User: On this target, a tryptophan sits on a strand in the middle of the site a binder has to cover. What suits the surface around it? The target is a peptidase C-terminal archaeal/bacterial domain-containing protein from a Verrucomicrobiota bacterium, and the binder is a 78-residue minibinder.

Target sequence: MREDYWGGDLGSGEKKAVRQQLFKGNEYWFWLGTEVDKAKVSVHVYDSDGKLAEEPDSWEKGHFAAAHVIPKATGSYFIIVSVEQSPEERTHWALVYGFR

Starting binder: MWHYRVLASDGGFEATVHVRAKRKDADGEFIFVVKVTLRRNGRRKTVSFKVRAKDDDDSPPKIFREILAAVIRVLRRQ

This is the structural model for those sequences.
Amino acid sequence: MREDYWGGDLGSGEKKAVRQQLFKGNEYWFWLGTEVDKAKVSVHVYDSDGKLAEEPDSWEKGHFAAAHVIPKATGSYFIIVSVEQSPEERTHWALVYGFR
Amino acid sequence: MWHYRVLASDGGFEATVHVRAKRKDADGEFIFVVKVTLRRNGRRKTVSFKVRAKDDDDSPPKIFREILAAVIRVLRRQ
Repeated sequence: MREDYWGGDLGSGEKKAVRQQLFKGNEYWFWLGTEVDKAKVSVHVYDSDGKLAEEPDSWEKGHFAAAHVIPKATGSYFIIVSVEQSPEERTHWALVYGFR
Repeated sequence: MWHYRVLASDGGFEATVHVRAKRKDADGEFIFVVKVTLRRNGRRKTVSFKVRAKDDDDSPPKIFREILAAVIRVLRRQ
């Protein structure tokens, strides 16, 4: 079973941490979304020391959010996914990341 | 070119993304062909989209929206 398989949904105020190996020399974006129009979500990325690792052009916009990461070091990073509020008791979400 | 991966919210769900750029015309715009392969409980489905963008810096927000819509649509069928 893959331990990086992230399942389920989130209730309002709940968070989920996704651990991801990121490499210095690459550029990453993490996009979080839900189809629940009135939900508010957030995504933030921290390095292994717990320091915020995202670039200032990261953003949140209602039921979508994105974090831009240019790692200073290769290592484990933690992507924190949150459903901050939602009209639904449980809100399905998806996280997409891109890199180059 | 950007490479995309999906980390879906359903633990029985896996998605992979392939993106291919195809130059459309003399205007210099690209058509990005995006294929999302969704695997769940041993079953597999591929959904395909075309996204027009000016370059590889313009393409990610447009491609992201299509990938997200496809993944969430599958999740809602549970």

Advisor: That tryptophan is the target's Trp31. Around it lie Trp29, Leu32, Phe64 and the strand from Trp93 to Arg100. The binder lays its first strand along that target strand and its helix across Trp31, Phe64 and Ala94. All structures and binding effects discussed here come from a prediction model, not from laboratory measurement.

User: The first step pairs p.Arg5Phe, on the binder's strand, with p.Leu68Ile, on its helix. What happens?

Advisor: The pair is predicted to strengthen binding by a large margin over the start, so both substitutions join the baseline. Position 5 keeps its backbone hydrogen bond with the target's Tyr97, and Phe5 lies against Phe99 as well as Tyr97. Leu68 touches Phe64 and Ala94; Ile68 also reaches Trp31, Gly33 and Val96. More greasy surface is probably buried, though the step can't divide the credit.

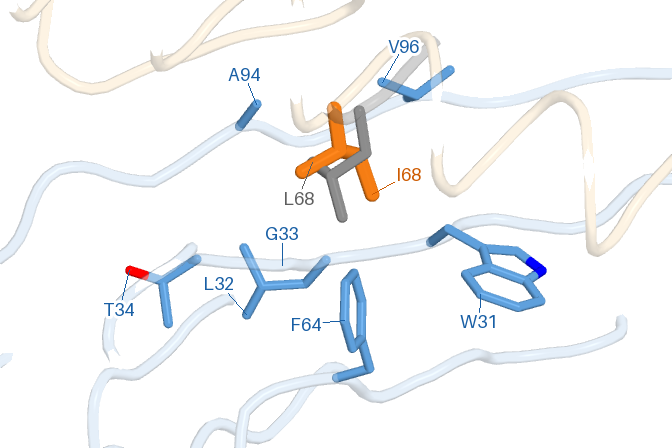
Binder substitution p.Leu68Ile, with the old side chain in gray, the new one in orange and target residues including Trp31, Phe64, Ala94 and Val96 in blue. Dashes in these pictures mark polar contacts in a single prediction; the discussion ignores those that don't recur across predictions.

User: Next come p.Ala8Phe, at the end of the strand, and p.Phe64Leu, on the helix.

Advisor: Together they are expected to hurt. Ala8 rests on the target's Trp93 and shares a backbone hydrogen bond with Leu95; Phe8 touches only Ala94, and that bond is gone. Leu64 keeps most of Phe64's contacts with Trp29, Trp31, Val96 and Tyr97 but loses Gly98. A bulky ring may fit poorly at position 8, but the two effects aren't separated. The baseline stays.

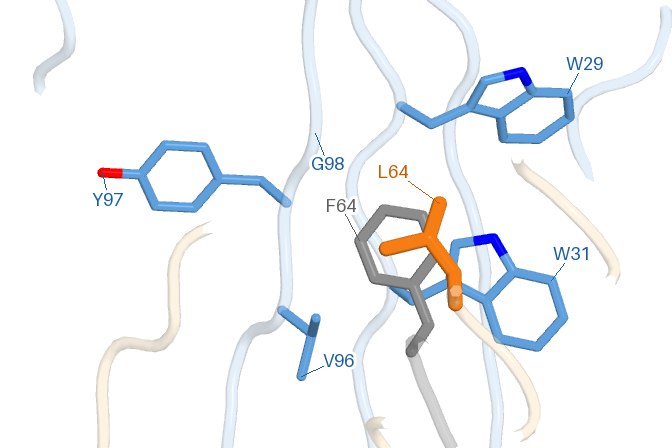
Binder substitution p.Phe64Leu beside the target's Trp29, Trp31, Val96, Tyr97 and Gly98.

User: What about charge at the strand's end, with p.Ala8Arg and p.Ser9Asp?

Advisor: This pair is computed to be neutral, about level with the baseline, which is kept. Arg8 gives up Ala8's contact with Trp93 and its backbone bond with Leu95, and only brushes Val18. Asp9, in the loop, settles against Trp93, which Ser9 merely grazed. The gain at one position may offset the loss at the other.

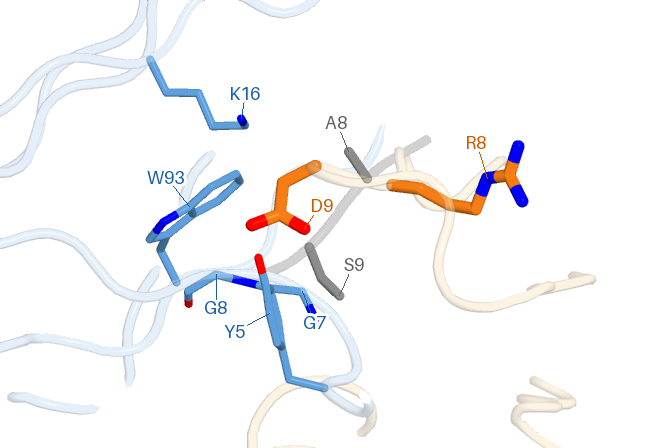
Binder substitutions p.Ser9Asp and p.Ala8Arg, with the old binder laid onto the new pose, near the target's Gly8, Lys16 and Trp93.

User: Then p.Met1Leu, in the opening loop, with p.Leu7Ile, on the strand?

Advisor: Binding is predicted to weaken, and neither substitution is kept. Residue 1 grazes the target's Phe99 and Arg100 either way. At position 7 the backbone bond with Leu95 survives, as does contact with Leu95 and Tyr97, but Ile7 no longer reaches Val18, Gln20 or Phe30. Isoleucine's different shape may cover less here, although the step doesn't isolate it.

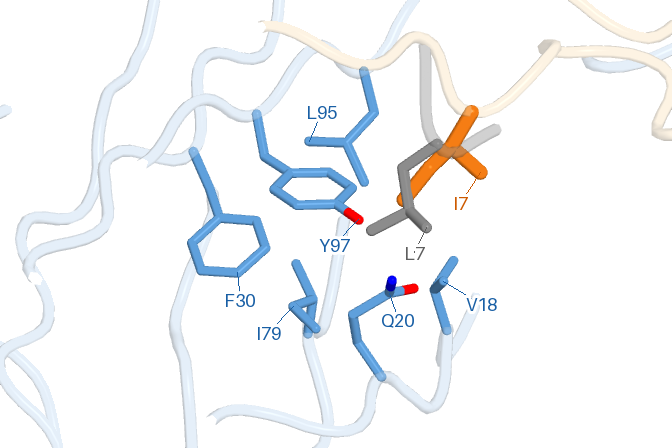
Binder substitution p.Leu7Ile near the target's Val18, Gln20, Phe30, Leu95 and Tyr97.

User: Position 8 again, now alone: p.Ala8Val?

Advisor: On its own, this substitution is computed to be unfavorable. Ala8's contact with the target's Trp93 and its backbone bond with Leu95 give way to light touches on Trp6, Trp93 and Ala94, and the neighboring Leu7 loses Val18. Valine's extra bulk probably disturbs how the strand sits. Alanine remains in the baseline.

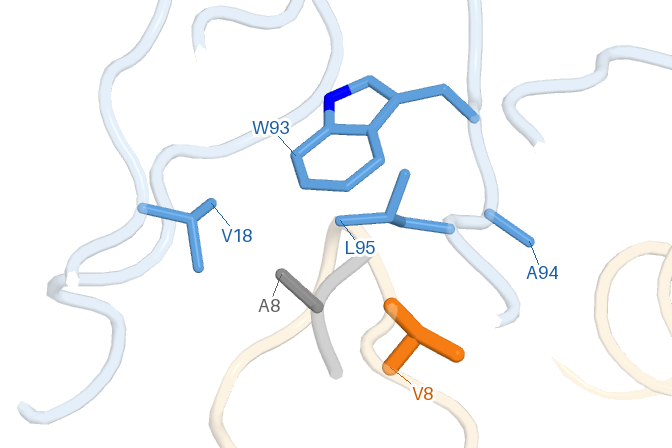
Binder substitution p.Ala8Val near the target's Val18, Trp93, Ala94 and Leu95.

User: On the helix, does p.Ile68Tyr do anything useful?

Advisor: It is expected to hurt badly. Tyr68 gains hydrogen bonds to the backbone of the target's Thr34 and Glu35, but loses Ile68's contacts with Trp31 and Val96. Nearby, Arg65, Val71 and Ile72 each lose a contact too. The larger, more polar side chain is likely a poor match for this greasy patch, and the new hydrogen bonds don't make up for it. Ile68 stays.

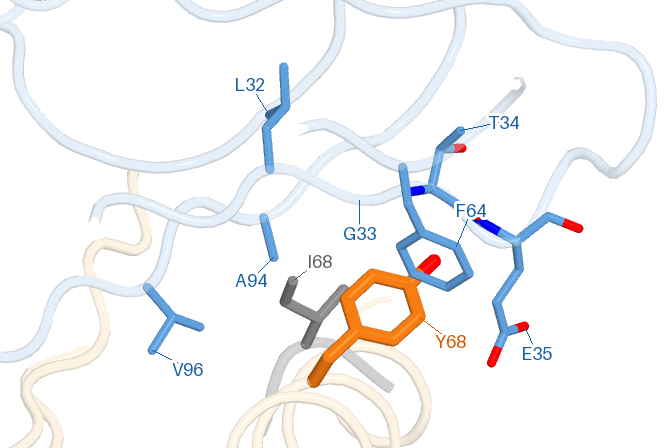
Binder substitution p.Ile68Tyr near the target's Gly33, Thr34, Glu35, Phe64 and Ala94.

User: Suppose p.Phe5Asp and p.Ile68Ala go in together.

Advisor: The prediction is a severe loss of binding. The model no longer places the binder reliably, so there are no new contacts to read. In the baseline, Phe5 lies against the target's Tyr97 and Phe99, while Ile68 covers Trp31, Gly33, Phe64, Ala94 and Val96. A charge replaces one greasy side chain and a much smaller group replaces the other; either could be costly, and this step can't say which. Both are dropped.

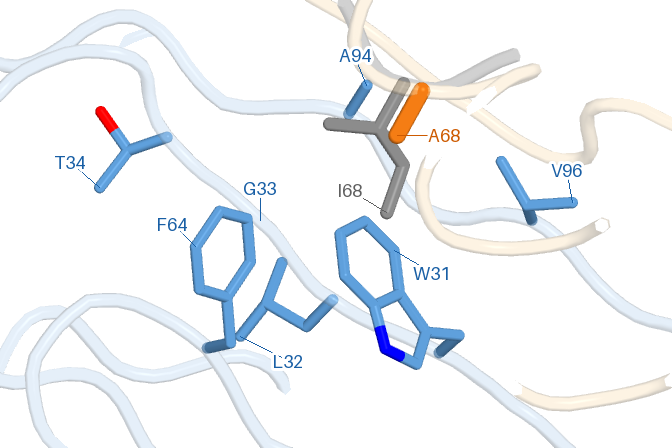
Binder substitution p.Ile68Ala near the target's Trp31, Leu32, Phe64, Ala94 and Val96.

User: And p.Arg65Glu with p.Val71Ala, both on the helix?

Advisor: This pair is computed to be strongly unfavorable, again without a dependable placement. Arg65 normally lies along the target's Trp31 and Phe64, and Val71 touches Ala94. The step reverses a charge and trims a greasy side chain, and the blame can't be assigned. The baseline is unchanged.

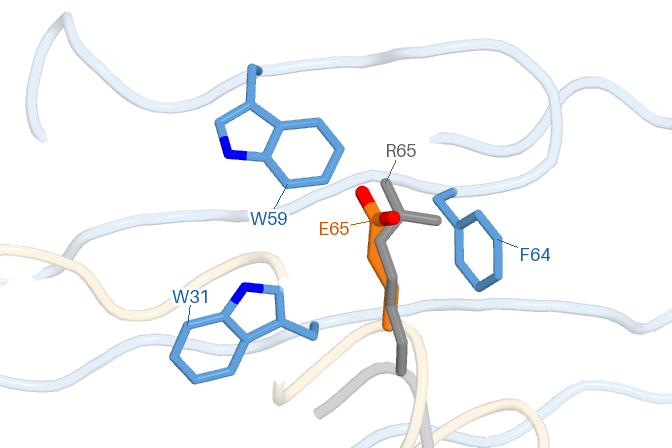
Binder substitution p.Arg65Glu near the target's Trp31, Trp59 and Phe64.

User: Now p.Arg65Glu returns with a different partner, p.Asp56Val, in the loop before the helix.

Advisor: Binding is predicted to weaken greatly, and once more the binder's position is unresolved. Asp56 only skims the target's Arg100 in the baseline, whereas Arg65 has firm contacts with Trp31 and Phe64. Glu65 is common to both failed pairs, which makes the charge reversal a suspect, not a proven cause. Neither substitution is carried forward.

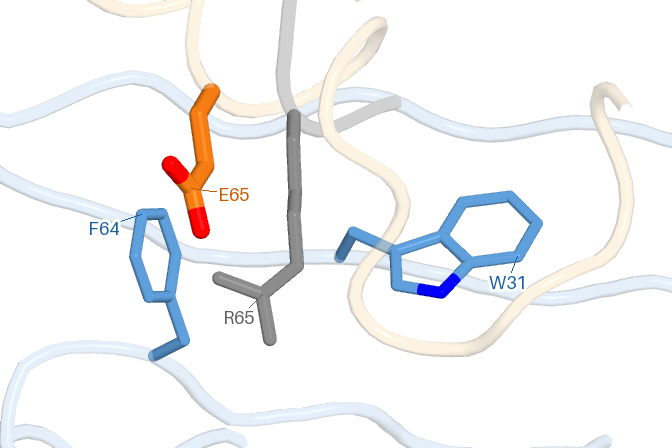
Binder substitution p.Arg65Glu near the target's Trp31 and Phe64.

User: What if the binder's own Phe64 is cut right back, with p.Phe64Ala alone?

Advisor: That is expected to help, plainly, and Ala64 enters the baseline. The side chain itself loses contact with the target's Trp29, Val96, Tyr97 and Gly98, keeping only Trp31. Yet Tyr4 and Pro60 now rest on Trp31, and Ile68 reaches Leu32, while Pro61 lets go of Trp31. Removing the large ring probably makes room for its neighbors.

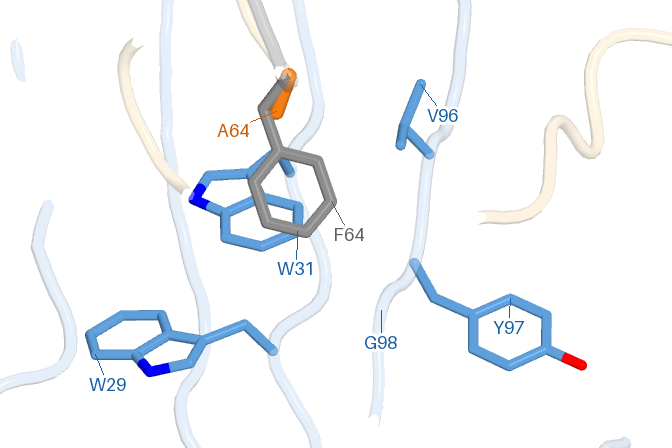
Binder substitution p.Phe64Ala near the target's Trp29, Trp31, Val96, Tyr97 and Gly98.

User: With Ala64 in place, how does p.Ile68Ala do by itself?

Advisor: It is computed to be very unfavorable. Ile68's contacts with the target's Trp31, Leu32 and Gly33 vanish, and those with Phe64, Ala94 and Val96 become faint. Val71 also loses Ala94, and Ile72 loses His92. Alanine is probably too small to fill this spot. Ile68 is retained.

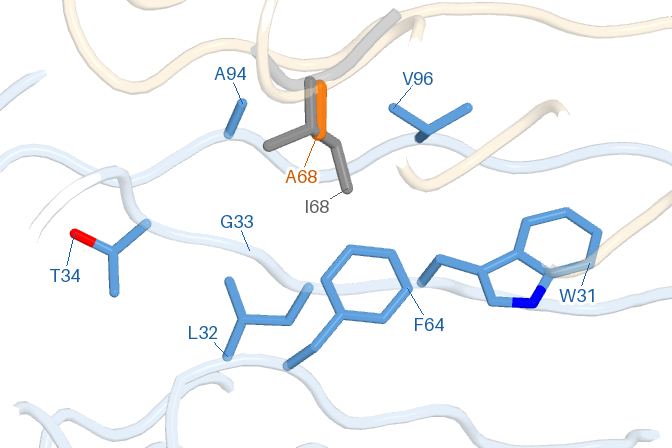
Binder substitution p.Ile68Ala near the target's Trp31, Leu32, Gly33, Phe64 and Val96.

User: Further along the helix, p.Arg65Asn joins p.Arg76Met.

Advisor: The two together are predicted to weaken binding, so both arginines stay. Asn65 still lies against the target's Phe64. Arg76 lightly touches Glu35, Val36 and His92, while Met76 touches only His92. Losing positive charge near Glu35 may contribute, but the pair leaves that open.

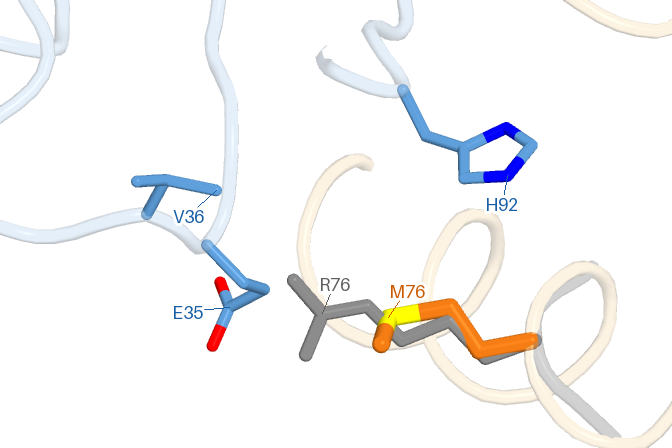
Binder substitution p.Arg76Met near the target's Glu35, Val36 and His92.

User: On the strand, p.Tyr4Asn?

Advisor: This single substitution is expected to hurt severely, and the model finds no trustworthy placement for the binder. Tyr4 rests on the target's Trp31 in the baseline. Asparagine is smaller, polar and not aromatic, so it probably can't replace that contact. Tyr4 stays.

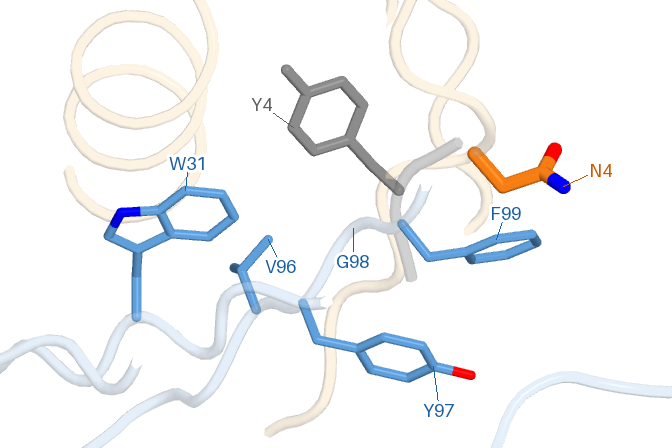
Binder substitution p.Tyr4Asn near the target's Trp31, Val96, Tyr97, Gly98 and Phe99.

User: Next, p.Phe5Gly strips a strand side chain entirely, alongside p.Ile72Leu on the helix.

Advisor: The combination is predicted to strengthen binding clearly, and both substitutions are adopted. Gly5 loses contact with the target's Tyr97 and Phe99 side chains but keeps the backbone bond with Tyr97. Leu72 touches the same residues as Ile72: Thr34, Glu35, His92, Trp93 and Ala94. Elsewhere, Tyr4 gains Gly98, Val6 gains Val96 and Ser9 gains Gly8, though Leu7 and Val71 each lose a contact. The strand may settle better without the ring, but the shares are unknown.

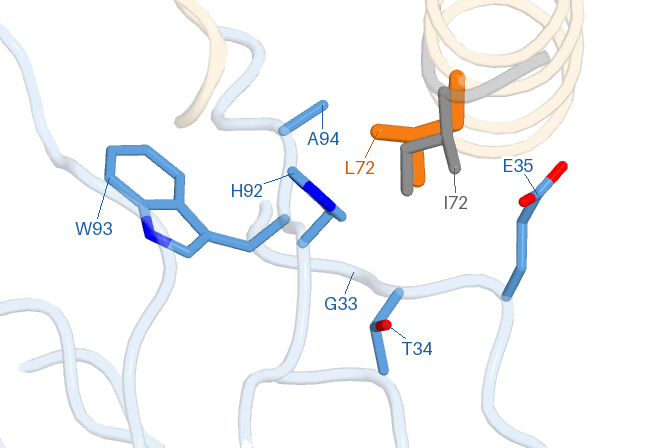
Binder substitution p.Ile72Leu near the target's Thr34, Glu35, His92, Trp93 and Ala94.

User: What about p.Ala8Thr with p.Gly12Ile, in the loop after the strand?

Advisor: Jointly they are computed to be unfavorable. Ala8 sits against the target's Ala94; Thr8 only brushes Trp93 and Ala94. Residue 12 has no lasting contact before or after. Leu7 and Ser9 each pick up a contact, so the contacts alone don't explain the loss. The baseline holds.

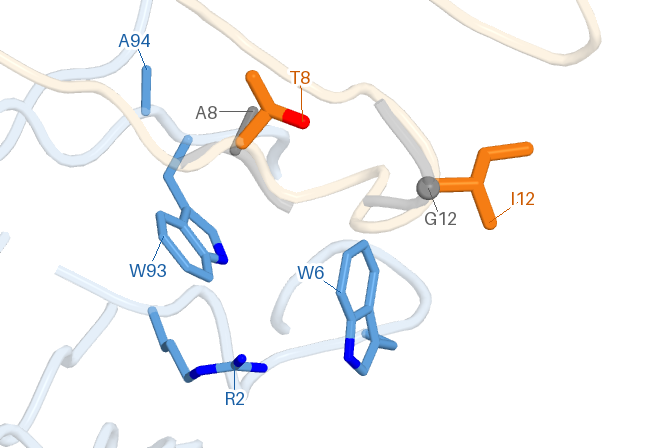
Binder substitutions p.Ala8Thr and p.Gly12Ile near the target's Arg2, Trp6, Trp93 and Ala94.

User: Is p.Gly12Ile harmful without its partner?

Advisor: Yes, it is expected to hurt on its own too. Ile12 merely grazes the target's Glu3, Asp4 and Tyr5. Leu7 gains Val18 and Leu95, while Val6 loses Val96. The contacts give no clear reason; perhaps the loop relies on glycine's flexibility. Gly12 is kept.

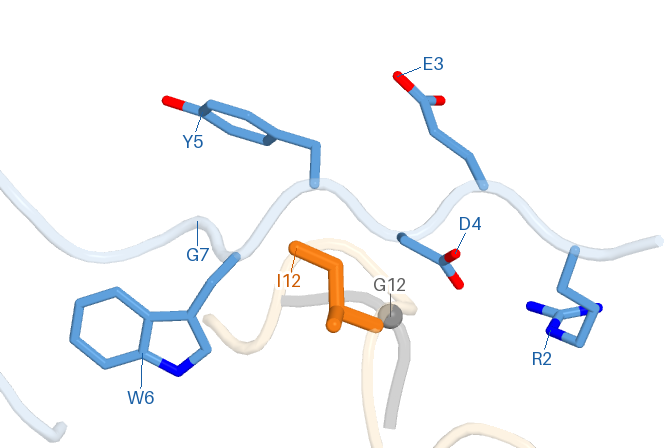
Binder substitution p.Gly12Ile near the target's Glu3, Asp4, Tyr5 and Trp6.

User: And p.Pro61Glu, at the start of the helix?

Advisor: Binding is predicted to weaken, and Pro61 remains. Pro61 lightly touches the target's Trp31, whereas Glu61 lies against Trp59. Leu7 gains two contacts, but Tyr4 loses Gly98, Val6 loses Val96 and Ser9 loses Gly8. A charged side chain probably suits this aromatic neighborhood less well than proline.

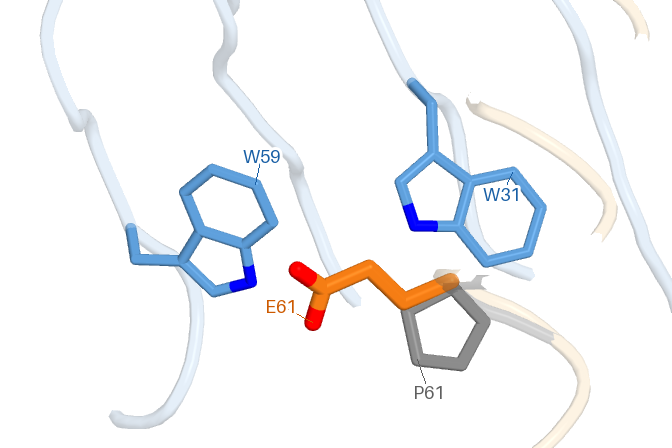
Binder substitution p.Pro61Glu near the target's Trp31 and Trp59.

User: Which design stands at the end?

Advisor: The best is the baseline carrying p.Arg5Gly, p.Phe64Ala, p.Leu68Ile and p.Ile72Leu relative to the start, and it is predicted to bind far better than the start.

Final binder: MWHYGVLASDGGFEATVHVRAKRKDADGEFIFVVKVTLRRNGRRKTVSFKVRAKDDDDSPPKIAREIIAAVLRVLRRQ

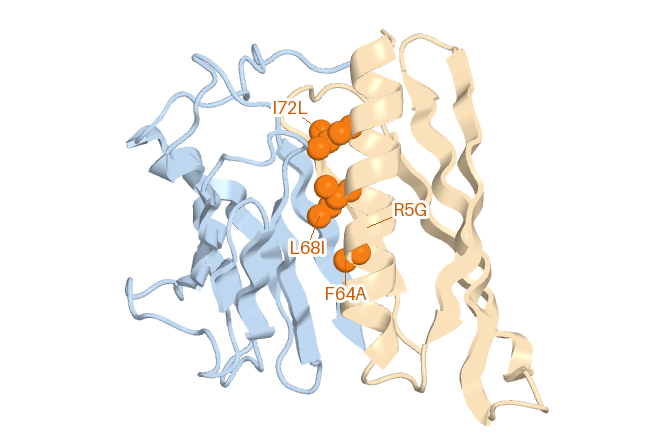
The whole final complex, with the target in pale blue, the binder in pale orange and the side chains that differ from the start as orange spheres.

User: So what does this target want from a binder?

Advisor: The predictions favor a strand that pairs with the target's 95–99 stretch and a helix with a greasy, well-sized face. On the strand, position 4 wants an aromatic side chain against Trp31; asparagine fails there. Position 5 seems to need its backbone bond with Tyr97 more than any side chain, since glycine is in the best design, though it arrived with Leu72. Position 8 favors small alanine: valine alone hurts, and no larger residue tried there improves on it.

On the helix, position 68 carries the most clearly tested contact. Isoleucine suits it, while alanine is too small and tyrosine does badly. Position 64 prefers alanine to phenylalanine, so more bulk is not always better. Leucine works at 72, and arginine is the safer choice at 65, though its replacements were only tried in pairs. Keep Gly12 and Pro61. Trp2, against Trp29 and Arg100, and Asp57, in a salt bridge with Arg100, also belong to the modelled interface but were never varied. Above all, avoid putting polar or acidic side chains where the binder meets Trp31 and its greasy neighbors.